An asparagine in a surface loop stands out at this site, because the starting binder, a nanobody, cups it with its CDR2 loop. The target is a desulfoferrodoxin ferrous iron-binding domain-containing protein from Omnitrophica WOR_2 bacterium SM23_72.

Target: MKKLFLCLLMFSFTATALAHSPTHIEVSFNRETKILAAKIIHPVEKPSNHYIERVEIFLNGSKILRHEISRQDTENEQVVLYLIPDVKTGDELSVRAYCSITGEKEKKIKIE

Starting nanobody: QVQLVESGGGLVQAGDSLTLSCAASGRTDGIHLTGWFRQHPGKEREFVASILWKDGSTYYADSVKGRFTISRDDVKNMVYLQMNSLKPEDTAVYYCAAKVKIPRGGGIVSYEYWGQGTQVTVSS

Here is the predicted structure of the unmutated complex.
């Protein structure tokens, strides 16, 4: 089928709505150190021009931290680490990351 | 403090070309990024193209790459979107937008400004 072998073209088009949003956010929280770690997957050609410009952290829906960034760590990702000492079991942490060009992505985790 | 006015929209046929213009006025000294977004009927606004003020780097949505070209005229504070090989799926209201960054109180304050939009309709 000719349409099946054009899947490469169709897959490159599947990211149209997410063209400049981060593609994925990996989030973990270390209960001993109280450190929230996020790896924000955001493929770019020039990290100095195209980067994650802002990360916002929400604890149970309230914004507790805003981090302004002016370049990206690598062509593929931005990593951030935050100490949040007042997190308890049952809390929800949310990481929201904003592209410098357009778009954002949010990842939530519940603390078990 | 920044006003954006779009022009050049209209009704065209599939395969036609059209150029949109965006005039920026007011306090334009902090413009960092200017671009185009579009909104299809009943859908959320989506990114089309942008141009970074510091070095002219351009960015495009995959759906328009190779067909659309963004450019600027720094002297006139104009941004253009040349749209070639138009398709019915390009039918939308097109918005000019600007991200402005201004030093204030030891930090940087960011503002986003939007035009009122211009309709582009591509008939099949």
């Amino acid at each position: 089928m000719k349409k099946l072998f054009l899947c490469l073209l169709m897959f490159s088009f599947t990211a149209t709505a997410l063209a400049h949003s981060p593609t994925h956010i990996e989030v973990s929280f270390n209960r001993e150190t109280k450190i929230l770690a996020a790896k924000i997957i955001h493929p770019v050609e020039k990290p100095s021009n195209h980067y994650i410009e802002r990360v916002e952290i929400f604890l149970n829906g309230s914004k507790i931290l805003r981090h302004e960034i002016s370049r990206q760590d690598t062509e593929n990702e931005q990593v951030v680490l935050y100490l949040i000492p007042d997190v308890k079991t049952g809390d929800e942490l949310s990481v929201r990351a904003y592209c410098s060009i357009t778009g954002e992505k949010e990842k939530k985790i519940k603390i078990e | 403090q920044v006003q954006l006015v779009e022009s050049g929209g209209g009704l065209v046929q599939a395969g036609d070309s059209l150029t949109l213009s965006c005039a920026a006025s007011g306090r334009t000294d902090g413009i960092h990024l200017t671009g185009w977004f579009r909104q299809h009927p009943g859908k959320e606004r989506e990114f089309v193209a942008s141009i970074l003020w510091k070095d002219g780097s351009t960015y495009y949505a995959d759906s328009v790459k190779g067909r659309f070209t963004i450019s600027r005229d720094d002297v006139k504070n104009m941004v253009y979107l040349q749209m070639n090989s138009l398709k019915p799926e390009d039918t939308a209201v097109y918005y000019c937008a600007a991200k402005v960054k201004i030093p204030r109180g030891g930090g940087i304050v960011s503002y986003e400004y939007w035009g009122q939009g211009t309709q582009v309709t591509v008939s099949s």

Every structure and binding outcome here is predicted, not measured. Numbering runs sequentially along each chain, rather than by an antibody scheme.

That asparagine is the target's Asn49. Nearby, the binder packs against the target's His20, His50, Ile101 and Thr102, and CDR3 lysines pair with the target's Glu53. Each mutant carries one substitution in the incumbent, the best binder so far.

## I108S

Does I108S, which replaces a CDR3 isoleucine with no steady target contact, weaken the interaction? No, the predicted interaction tightens, and this mutant becomes the incumbent.

Ser108 makes no steady contact either, but the pose shifts. The binder's Tyr60 and Gly106 backbones gain hydrogen bonds to the target's His20 and Arg66, respectively, and its Tyr111 bonds to the target's Ile101 backbone. The binder's Lys101 loses its salt bridge to the target's Glu53. The benefit therefore seems indirect.

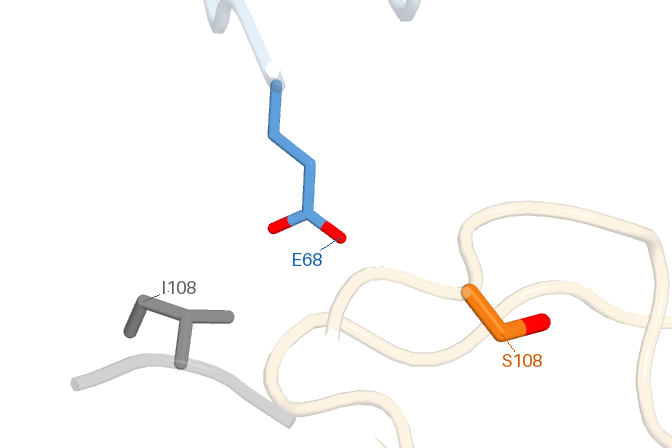
I108S near the target's Glu68, with the old binder laid onto the new pose, the old side chain gray, the new one orange and target residues blue. Only one of the repeated predictions is pictured each time, with dashes for its possible hydrogen bonds; the text counts only contacts that most of the models share.

## Y111L

Tyr111 in CDR3 hydrogen-bonds to the target's Ile101 backbone. Would Y111L compromise the binder's hold? Yes, the predicted hold loosens.

Leucine has no hydroxyl and finds no steady contact. The pose shifts, and the binder's Tyr60 and Gly106 lose their backbone bonds, suggesting that the tyrosine helps position the binder.

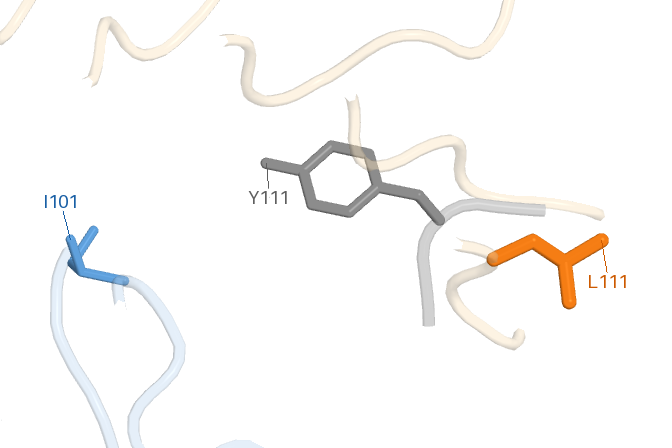
Y111L beside the target's Ile101.

## D55G

Asp55 in CDR2 hydrogen-bonds to the target's Asn49. Is D55G affinity-enhancing, affinity-reducing or neutral? It is predicted to be sharply affinity-reducing.

No reliable pose emerges. Glycine removes the carboxylate and adds flexibility, either of which could unsettle the loop.

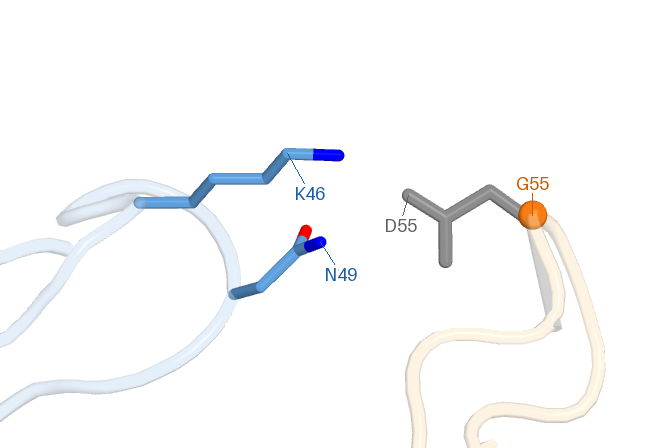
D55G laid onto the earlier design's pose, with the target's Lys46 and Asn49.

## Y111I

Is Y111I, replacing the tyrosine that bonds to the target's Ile101 backbone, an upgrade? No, it is a large predicted downgrade.

The mutant cannot be placed with confidence. Isoleucine, like leucine, cannot supply the hydrogen bond, though contacts do not explain why it fares so much worse.

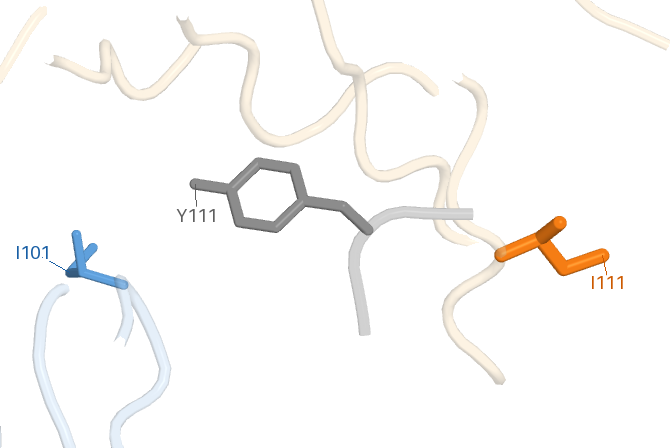
Y111I laid onto the earlier design's pose, with the target's Ile101.

## V109G

Val109 in CDR3 only grazes the target's Arg54. Is V109G worth synthesizing for tighter binding? Likely yes: predicted binding improves, and the mutant becomes the incumbent, retaining I108S.

Gly109 merely brushes the target's Glu53, so contacts do not explain the gain. Glycine may let CDR3 settle more comfortably.

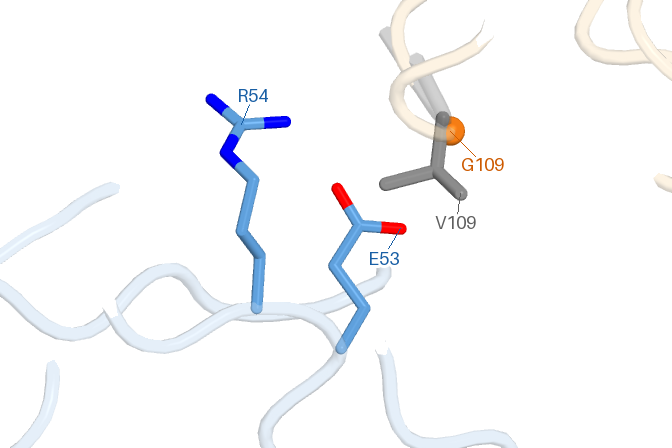
V109G with the target's Glu53 and Arg54.

## G106Y

In this incumbent, Gly106 of CDR3 lies at the edge of contact with the target's Arg66. Does G106Y weaken the interaction? No, the modelled interaction is essentially unaffected, and the incumbent stays.

Tyr106 bonds to that arginine through its backbone. Glycine can do the same, so the ring apparently adds little.

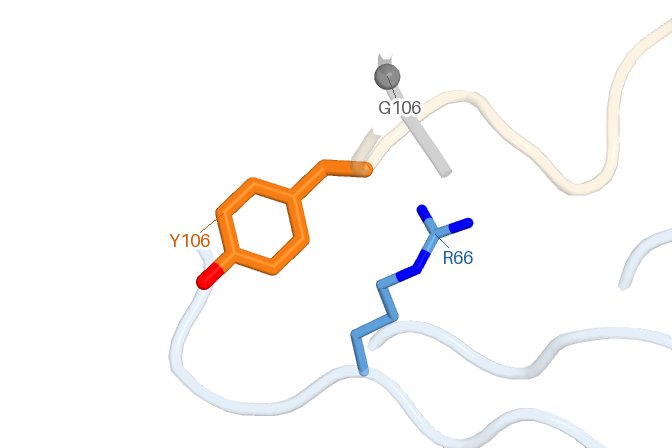
G106Y near the target's Arg66, with the old binder laid onto the new pose.

## L52S

Leu52 in CDR2 packs against the target's Asn49. Would L52S loosen the binder's hold? Yes, the predicted hold suffers.

Serine makes no steady contact, and the binder's Lys54 also loses its hydrogen bond to that asparagine. Leucine's bulk probably supports the polar contacts around it.

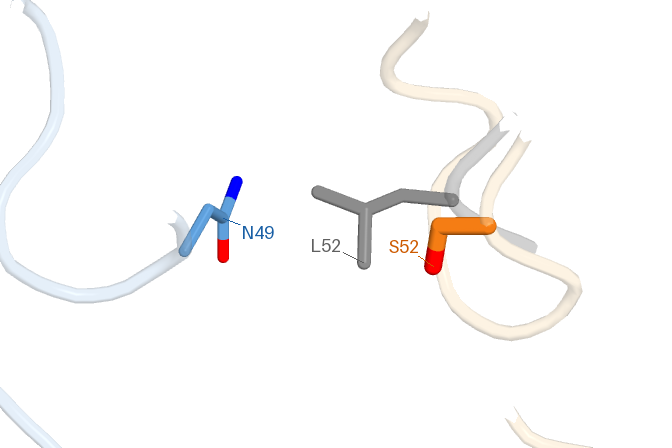
L52S beside the target's Asn49.

## H32K

His32 in CDR1 lightly touches the target's Tyr51. Does H32K raise affinity, lower it or leave it alone? It is predicted to be affinity-neutral and is not kept.

Lys32 gains a hydrogen bond to that tyrosine and a salt bridge with the target's Glu53. The cost of desolvating and ordering a flexible lysine may cancel the benefit.

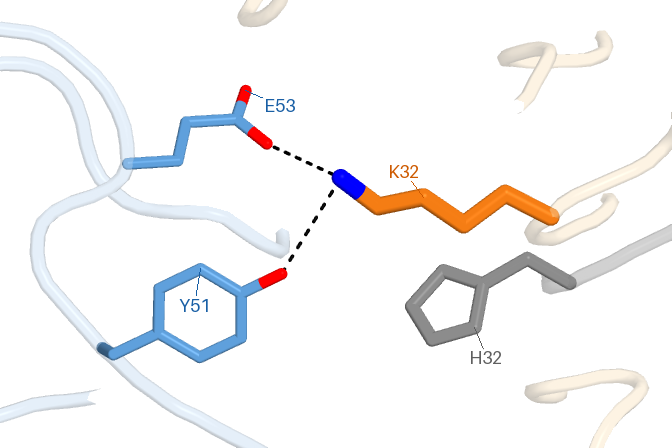
H32K with the target's Tyr51 and Glu53.

## K99L

Lys99 in CDR3 forms a salt bridge with the target's Glu53 and a hydrogen bond to its Ser100 backbone. Is K99L an upgrade? No, predicted binding falls steeply.

No dependable pose remains. Leucine offers neither a charge nor a side-chain donor, so it probably leaves both partners unsatisfied.

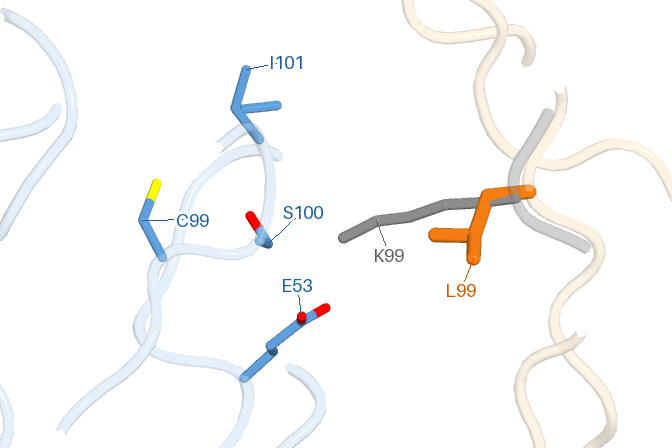
K99L laid onto the earlier design's pose, with the target's Glu53, Cys99, Ser100 and Ile101.

## D55E

The binder's Asp55 now pairs with the target's Lys46 as well as bonding to its Asn49. Is D55E worth making for tighter binding? No, it is predicted to bind worse.

Glu55 keeps the salt bridge, but both it and the binder's Lys54 lose their bonds to the asparagine. Together with D55G, this suggests that the position needs aspartate's short reach as well as its carboxylate.

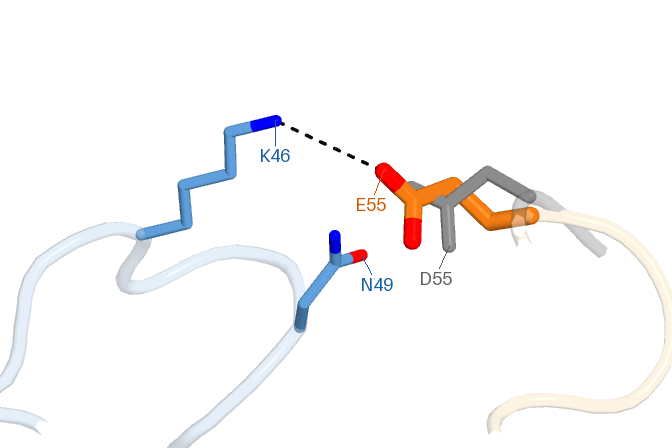
D55E with the target's Lys46 and Asn49, the old binder laid onto the new pose.

## S108Y

The binder's Ser108 now hydrogen-bonds to the target's Arg66 and, through its backbone, to the target's Arg54. Does S108Y weaken the interaction? No, predicted binding is about the same, and serine stays.

Tyr108 has no steady contact, but the pose shifts and the binder's Ser110 bonds to the target's Glu53 and Arg54. These gains may offset the losses.

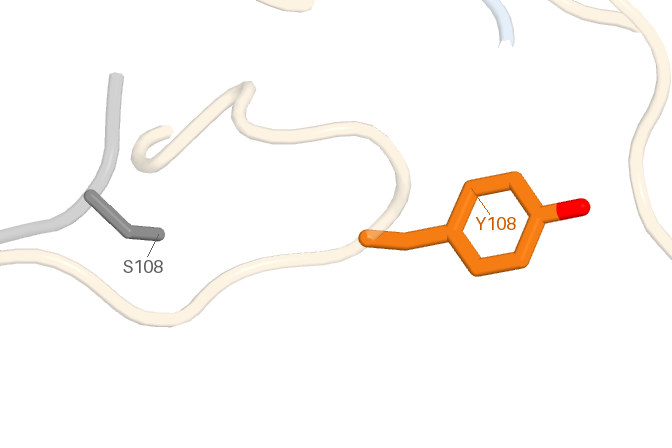
S108Y, with the old binder laid onto the new pose and no target residue near enough to draw.

## G107Y

Gly107 in CDR3 skims the target's Arg66 and Glu68. Would G107Y compromise the hold? Unlikely; the predicted hold stays about level, so the incumbent stands.

Tyr107 packs against the arginine, and the binder's Ser108 backbone gains a bond to the glutamate. Losing glycine's flexibility may balance these additions.

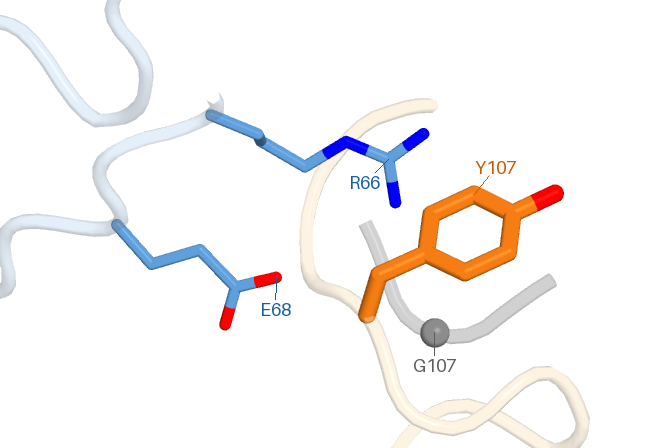
G107Y with the target's Arg66 and Glu68.

## S108Q

How does S108Q, replacing the serine that bonds to the target's Arg54 and Arg66, affect affinity? It is predicted to be neutral and is not carried forward.

Gln108 keeps the backbone bond to the target's Arg54 but drops the Arg66 contact. It packs against the target's Glu68, bonds to it through the backbone, and also bonds to the target's Ile69 backbone. This stretch of CDR3 seems able to trade partners freely.

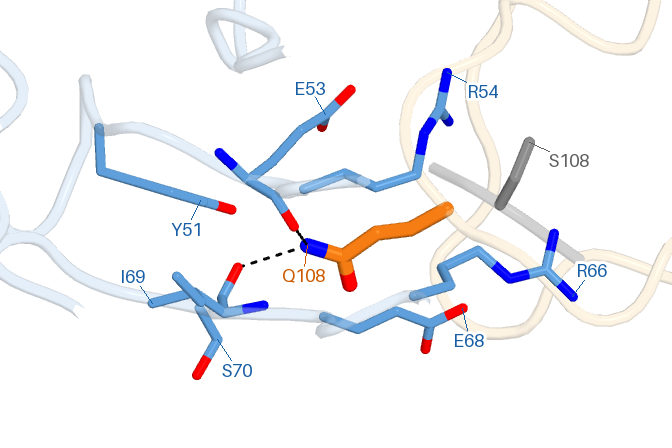
S108Q among target residues including Arg54, Arg66, Glu68 and Ile69.

## S110R

Ser110 in CDR3 makes only glancing contact with the target's Glu53 and Arg54. Is S110R an upgrade? No, it is a predicted sideways move, and serine remains.

Arg110 brings positive charge close to the target's Arg54. The repulsion apparently costs little, perhaps because water screens it.

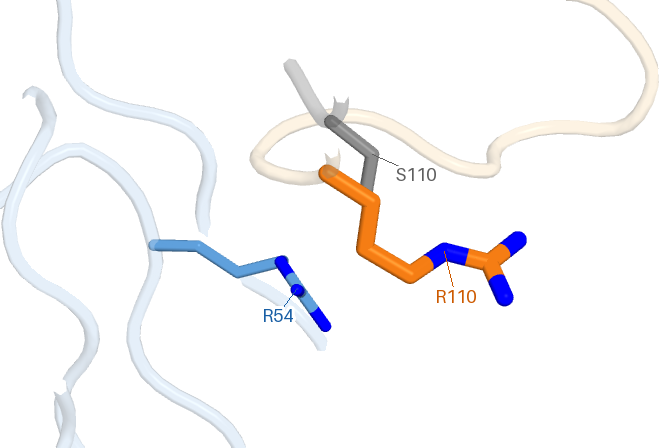
S110R beside the target's Arg54.

## Y59S

Tyr59 in CDR2 packs against the target's His50 and Ile101. Is Y59S worth synthesizing for a tighter grip? No, its predicted binding is weaker.

Ser59 scarcely reaches the target's His20 and Ile101, and the binder's Lys54 again loses its bond to the target's Asn49. The ring probably fills space and steadies CDR2.

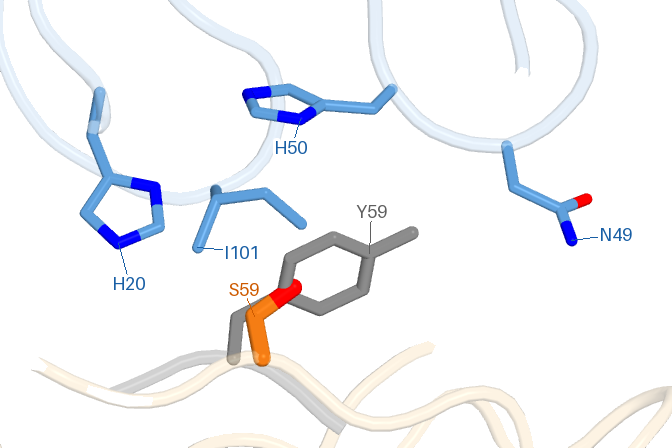
Y59S with the target's His20, Asn49, His50 and Ile101.

## S57D

Ser57 in CDR2 hydrogen-bonds to the target's Asn49. Does S57D weaken the interaction? No, the predicted interaction tightens, and this mutant becomes the incumbent, retaining I108S and V109G.

Asp57 preserves that bond while packing against the target's Lys46 and forming a salt bridge with it. The binder's Asp55 gives up its own bridge to that lysine, so position 57 may simply be the better place from which to meet it.

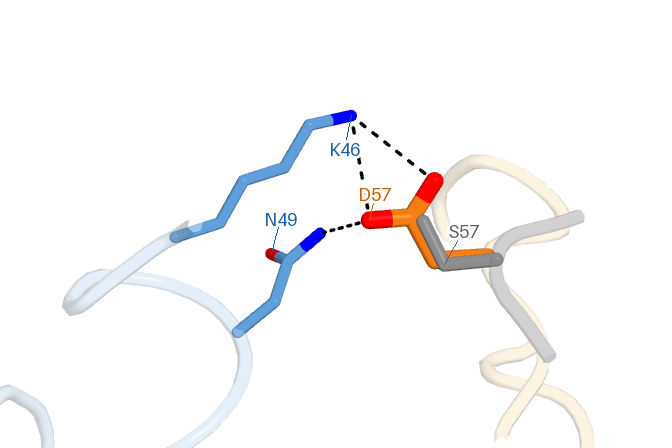
S57D with the target's Lys46 and Asn49.

## Y111E

The binder's Tyr111 still bonds to the target's Ile101 backbone. Would Y111E compromise the hold? Yes, the modelled hold weakens.

Glu111 finds no steady contact. Polarity alone seems insufficient, perhaps because a carboxylate is shorter than tyrosine and normally cannot donate a hydrogen bond.

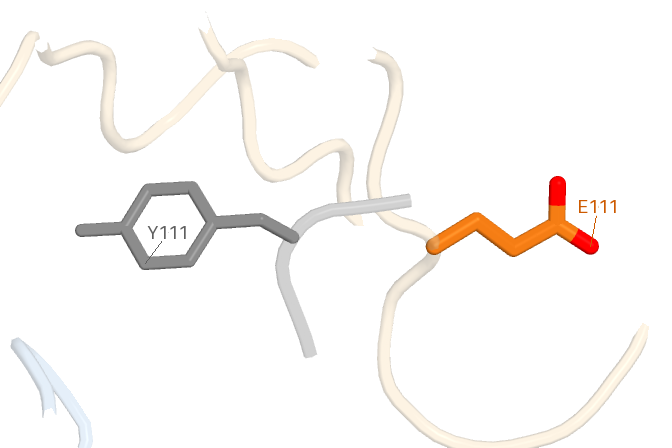
Y111E, with the old binder laid onto the new pose and no target residue within drawing distance.

## Y111H

Is Y111H, another replacement for the tyrosine bonded to the target's Ile101 backbone, enhancing, reducing or neutral for affinity? It is predicted to be affinity-reducing.

His111 makes no steady contact, and the pose shifts. Histidine is aromatic and can donate a hydrogen bond, but probably lacks the reach.

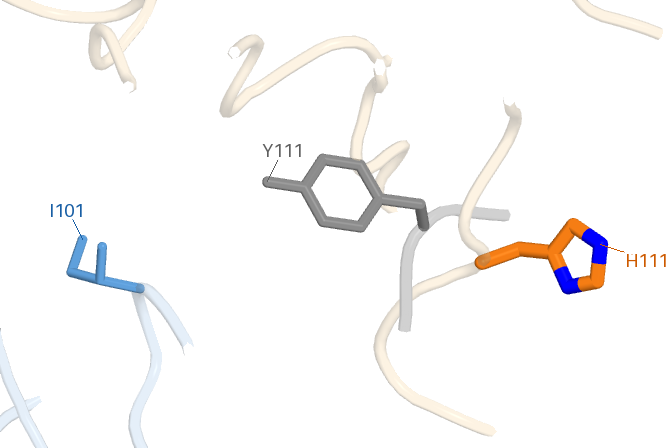
Y111H beside the target's Ile101.

## What this target wants

The best design overall combines I108S, V109G and S57D. Its predicted binding is far better than that of the starting nanobody, with moderate confidence in the modelled interface.

Final nanobody: QVQLVESGGGLVQAGDSLTLSCAASGRTDGIHLTGWFRQHPGKEREFVASILWKDGDTYYADSVKGRFTISRDDVKNMVYLQMNSLKPEDTAVYYCAAKVKIPRGGGSGSYEYWGQGTQVTVSS

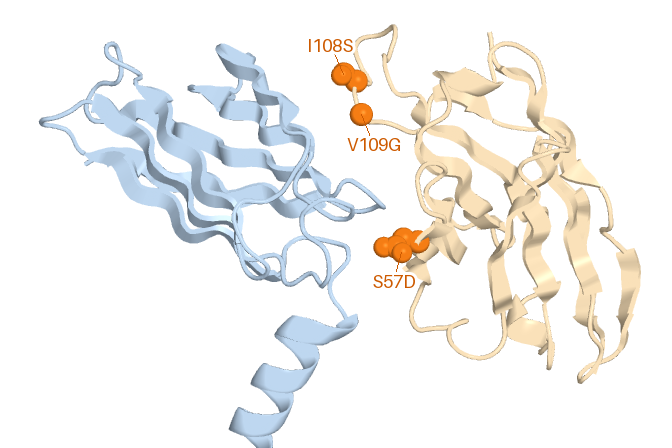
The final complex, with the target pale blue, the binder pale orange and side chains that differ from the start as orange spheres.

Around the target's Asn49 and Lys46, the predictions favor aspartates at binder positions 55 and 57, supported by the bulk of Leu52. The binder's Tyr59 supplies a broad ring against the target's His20, His50 and Ile101. The binder's Leu33, Phe47 and Lys54 also contribute contacts, but their replacement is untested.

In CDR3, the predictions favor Lys99, a positively charged donor for the target's Glu53 and Ser100 backbone, and Tyr111, whose long reach suits the target's Ile101 backbone. Serine at binder position 108 and glycine at 109 are preferred to the original branched hydrophobic residues, although tyrosine and glutamine do about as well at 108.

The predictions argue against shrinking the binder's Leu52 or Tyr59, removing or lengthening the side chain of Asp55, making position 99 hydrophobic, or replacing Tyr111. Larger side chains at binder positions 106, 107 and 110, or lysine at 32, are tolerated but bring no predicted gain, even when they add contacts.